The target was CD48 antigen-like from Cypriniformes, possibly a single domain of the protein.

Target sequence: SSGFSAEISVFVQTGDSVQLDIQTQELPEFDDLSWKKNKSENIVKYTSESKKEKRYSSHKDRVDFNNKTFSLTLKNMQKTDSGLYTAVAAAVSDSNIVTYRVSVIDAVETPVLTVNSSGSSDSCTVSFTCRGHDFTLSSTFVYGSCPREEVTSQINTLILFCSMKSIICNHSNPVSWKEDRINITQLCEG

Starting minibinder sequence: MEEELKKYLKEYGVDNEELYVFLSVVLRFGGYIPKEREKQMKKRFSEEETEAMMEFYKKELEKLQ

All structures and binding outcomes described here were predicted by computation, and none was measured in an assay.

Round 1 introduced E18→R + F22→M + R37→T into the binder, which underperformed the starting template in silico. In helix 2, E18 had formed a salt bridge with target R181, and F22 had rested against target W177. R37, in helix 3, had hydrogen-bonded to the target backbone at N173 and P174. The variant had no reliable pose, so the damage could not be traced to one mutation.

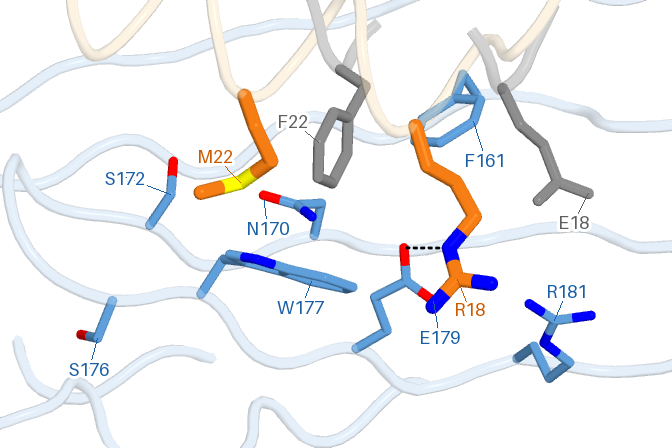
E18→R and F22→M near target F161, W177 and R181, with old side chains in gray, new ones in orange and target residues in blue. Each close-up shows one of several predicted models, with close polar atoms joined by dashes; the description keeps to bonds found in a majority of the models.

In round 2, E36→S was expected to help, and it entered the template. The helix 3 glutamate had lacked a steady partner, whereas serine hydrogen-bonded to target Q13 and the backbone of target V175. Binder P34 also settled against target F11 and V175, suggesting that the small polar side chain allowed a closer fit.

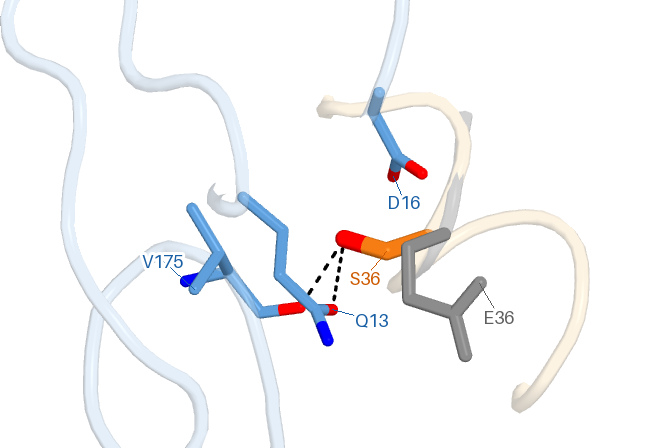
E36→S beside target Q13, D16 and V175, with the old binder overlaid on the new pose.

Round 3, E2→F + F29→L + R44→I, underperformed badly in silico and could not be placed with confidence. It removed salt bridges from binder E2 to target R148 and from binder R44 to target E179, along with an aromatic ring lying against target I155 and P174. Any of these losses could have mattered.

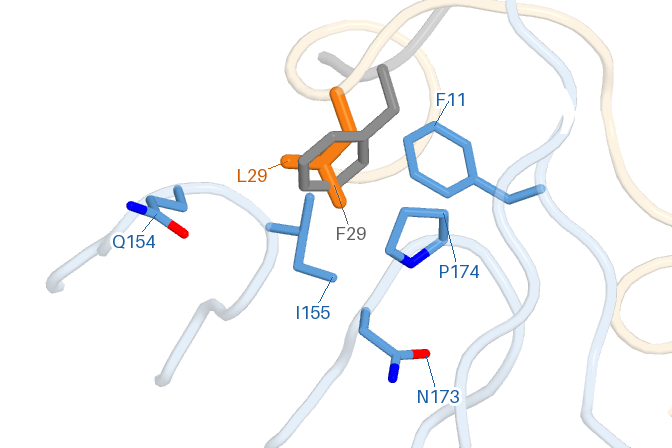
F29→L near target I155, N173 and P174.

With F22→L + F29→Y + Y32→K, round 4 outperformed the template in silico and replaced it. Leucine preserved the contact with target W177. Tyrosine stayed against target P174 and added a hydrogen bond to the backbone of target I155, a plausible benefit of its hydroxyl. In the binder's loop, K32 gave up the tyrosine's contacts with target I8, V10 and Y100, so these appeared dispensable.

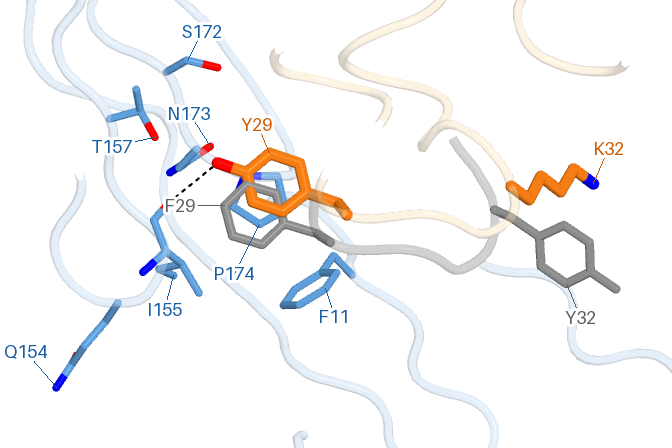
F29→Y and Y32→K, with target F11, I155, T157 and P174.

K35→Q, in round 5, was expected to make little difference and was not kept. Both side chains merely grazed target S17 from helix 3, leaving little to gain or lose.

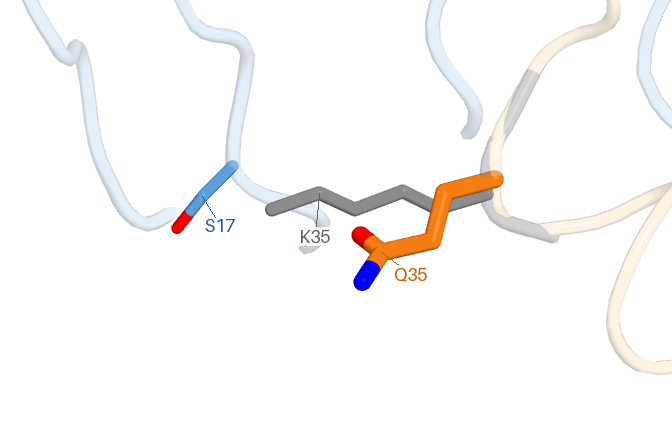
K35→Q beside target S17.

Round 6 tried E18→H + R37→V + Q40→E, which was expected to hurt severely. No dependable pose emerged. The mutations removed the acid paired with target R181 and the arginine that hydrogen-bonded to target S172, N173 and S176. They also put a charge where binder Q40 had bonded to the backbone of target W177.

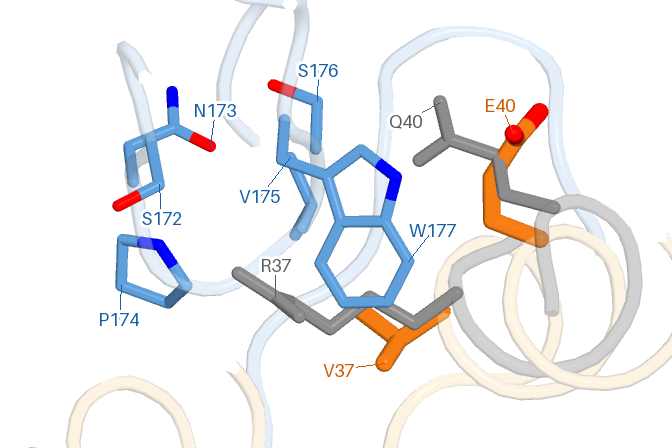
R37→V and Q40→E along target S172 to W177.

In round 7, E18→Q + S24→T + R37→P fell far below the template in silico, again without a credible pose. Binder S24 had only brushed target R148. Likelier causes were the lost charge at binder position 18 and the proline, which lacks a backbone NH and could have distorted helix 3.

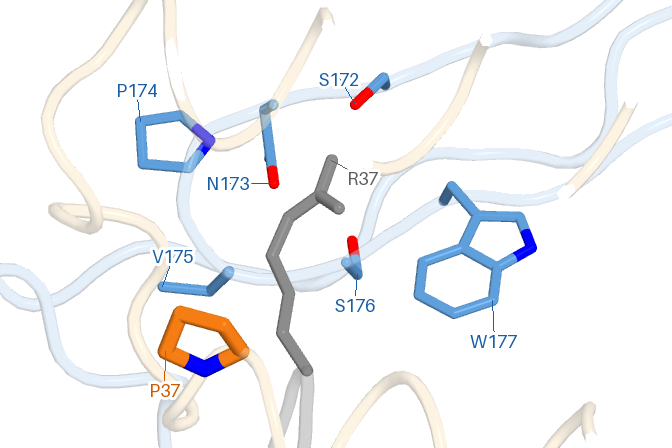
R37→P near target S172 to W177, with the variant overlaid on the earlier design's pose.

L5→M + R37→I + E38→K was expected to help in round 8 and became the template. Isoleucine gave up arginine's hydrogen bonds but still lay against target P174 through W177, suggesting that nonpolar contact could suffice there. Binder R28 and Y29 gained hydrogen bonds to target T157, and binder E18 gained one to target S163. Neither M5 nor K38 steadily touched the target, though indirect contributions remained possible.

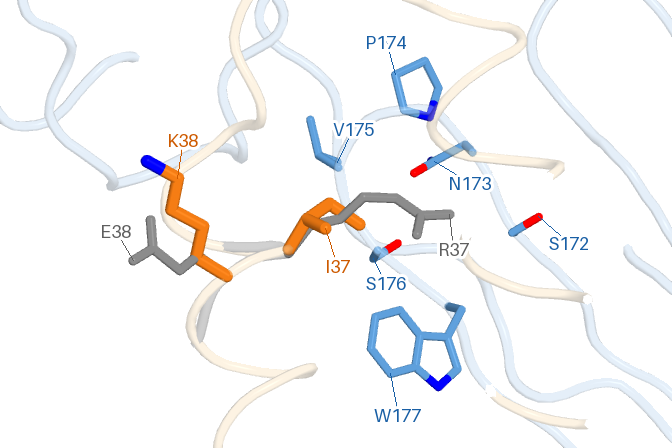
R37→I and E38→K, with target P174, V175, S176 and W177.

Round 9 brought E17→Y + Q40→M + F45→L and underperformed sharply in silico, leaving the pose uncertain. Binder E17 had leaned on target F161, while binder F45 had scarcely reached target W177. Methionine could not reproduce the glutamine's hydrogen bond to the W177 backbone, one possible cost among several.

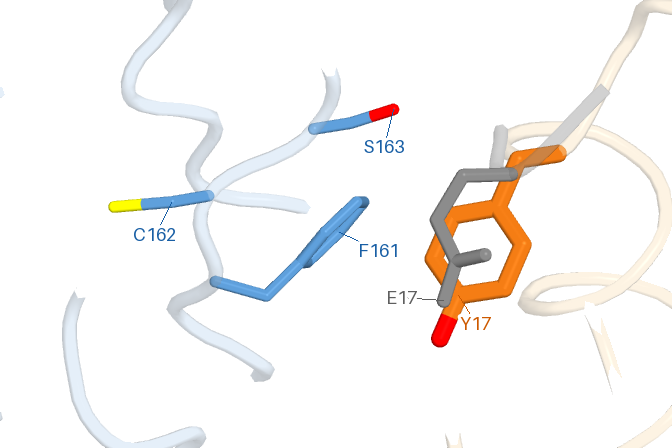
E17→Y near target F161, C162 and S163.

For round 10, E18→Q + S24→G + V25→I was expected to hurt. Glutamine hydrogen-bonded to target E179 but forfeited the salt bridge with target R181. Glycine lost serine's hydrogen bond to target R148 and may have loosened helix 2. Isoleucine made fuller contact with target I159 and S172, which apparently did not compensate.

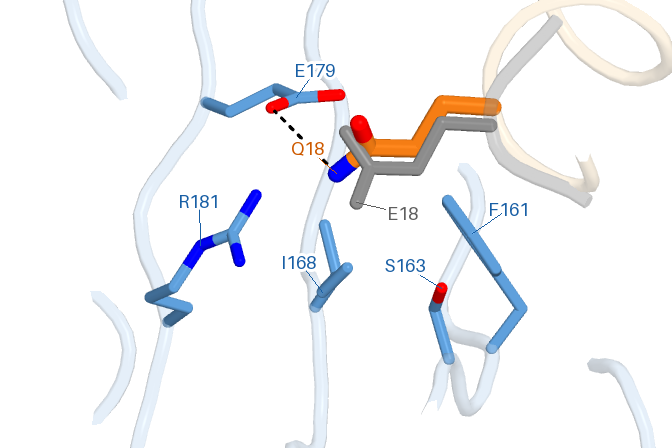
E18→Q among target F161, S163, I168, E179 and R181.

Round 11 tested E18→R alone, and it underperformed in silico. Glutamate had paired with target R181 while sitting near the like-charged target E179, and arginine reversed that arrangement. It still touched target F161 and I168, but the hydrogen bond to target S163 disappeared, as did the one from binder Y29 to target T157. The two possible salt bridges therefore seemed not to be interchangeable.

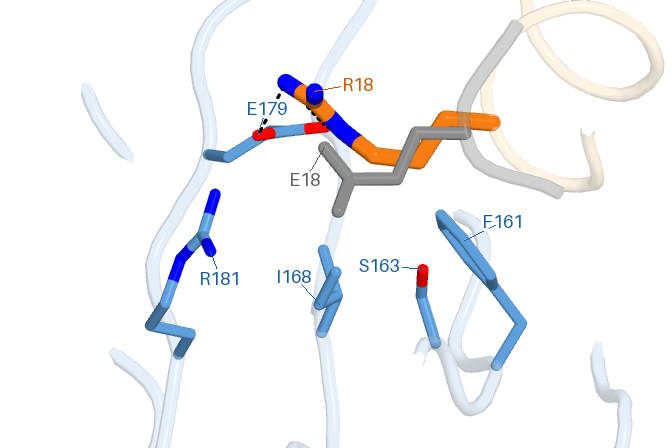
E18→R with target F161, S163, E179 and R181.

E18→R + R28→I + I37→L, in round 12, was expected to hurt greatly and yielded no trustworthy pose. Beyond the charge reversal, it removed binder R28's salt bridge to target E150 and its hydrogen bonds to target T152 and T157. Isoleucine could supply none of these, although the leucine at position 37 may also have contributed.

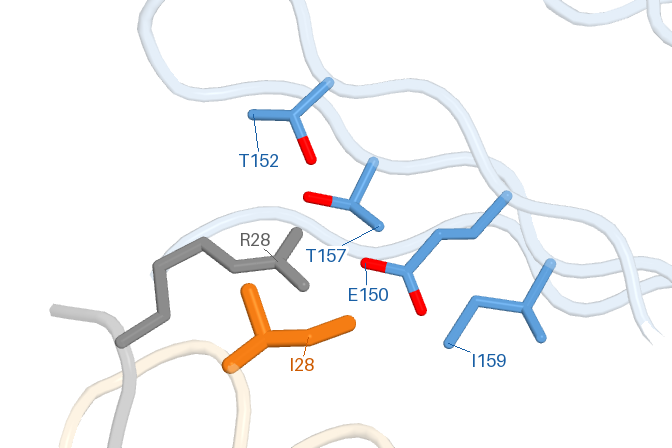
R28→I near target E150, T152, T157 and I159.

In round 13, E2→S + E18→D + Y29→L underperformed by a wide margin in silico, with the pose unresolved. Serine removed the charge facing target R148, and leucine lacked the hydroxyl for hydrogen bonds to target I155 and T157. Aspartate kept the negative charge but may have been too short to engage target R181.

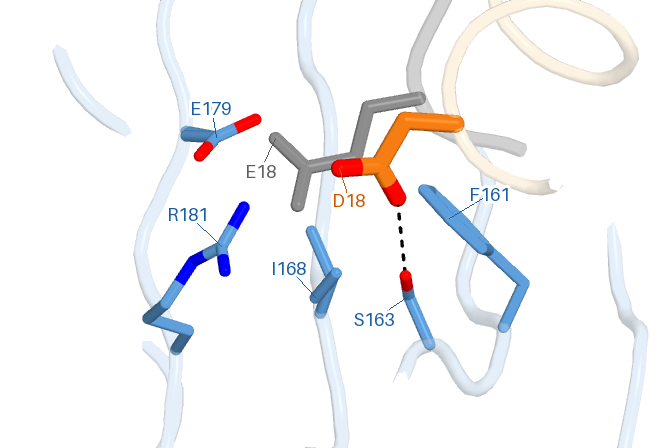
D18 from the E18→D mutation, near target F161, S163 and R181.

Round 14, P34→M + I37→T + R44→H, was expected to do considerable harm. The binder shifted, and M34 lost proline's contacts with target F11 and V175. Threonine hydrogen-bonded to target W177 but abandoned isoleucine's broad contact along that stretch, while H44 found no steady partner. The loss of nonpolar contact offered a likely explanation.

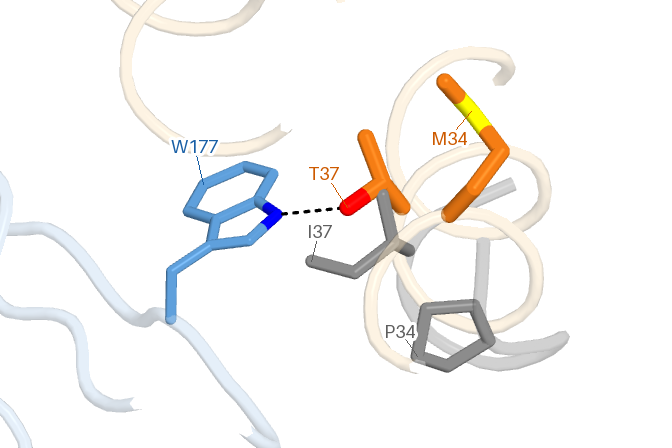
I37→T and P34→M with target W177, the old binder overlaid on the new pose.

Y8→F + V26→L + M54→L outperformed the template in silico in round 15 and was carried forward. These positions, in helices 1, 2 and 4, made no steady target contact before or after, and binder E18 even lost its hydrogen bond to target S163. The contacts did not explain the gain, which may have come from packing within the binder.

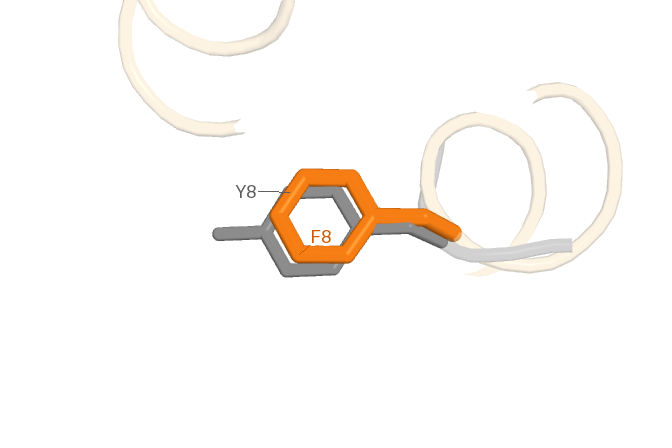
Y8→F, with no target residue close enough to be drawn.

In round 16, L22→P + Q40→E + T50→V underperformed heavily in silico. P22 and E40 both still touched target W177, but glutamate could not donate glutamine's hydrogen bond to its backbone. Binder E17 and E18 lost contact with target F161, and binder S24 lost its bond to target R148, perhaps because proline disturbed helix 2. Position 50 stayed off the interface.

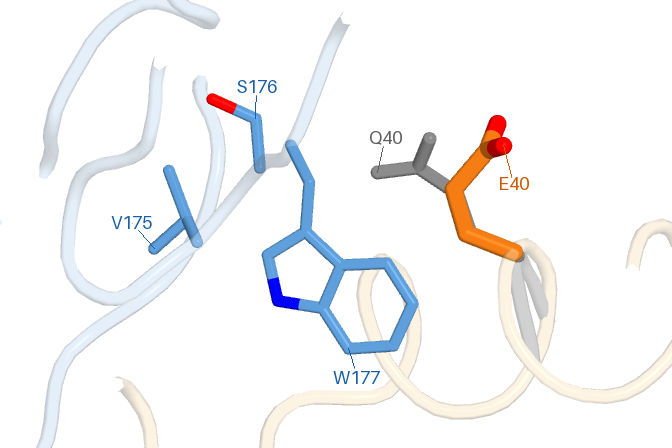
Q40→E beside target V175, S176 and W177.

The best design was the one from round 15, which far outperformed the start in silico and had a confidently predicted interface. It carried L5→M + Y8→F + F22→L + V26→L + F29→Y + Y32→K + E36→S + R37→I + E38→K + M54→L.

Final sequence: MEEEMKKFLKEYGVDNEELYVLLSVLLRYGGKIPKSIKKQMKKRFSEEETEAMLEFYKKELEKLQ

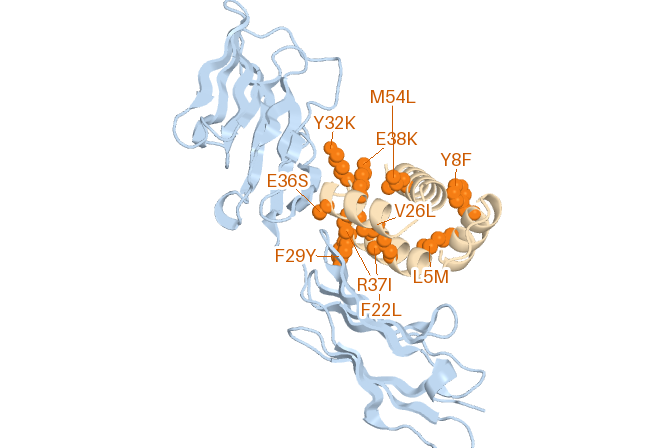
The final complex, with the target in pale blue, the binder in pale orange and side chains that differ from the start as orange spheres.

The predictions favored a binder that covered the target's nonpolar patches and supplied well-placed polar partners around them. Binder L22, I37, M41 and F45 gathered around target W177, V21 lay on target I159 and F161, and P34 met target F11 and V175. Single mutations gave the clearest preferences: a small polar serine over glutamate at binder position 36, and glutamate over arginine at position 18, facing target R181.

With less certainty, because they changed in groups, the predictions favored an acid at binder position 2 for target R148, arginine at 28 for target E150, and arginine at 44 near target E179. They also favored tyrosine at 29 and glutamine at 40, both able to donate hydrogen bonds to the target backbone. The changes to avoid were those recurring in designs predicted to bind less well: replacing E18, stripping out these charges or hydrogen bond donors, and putting proline into the contacting helices.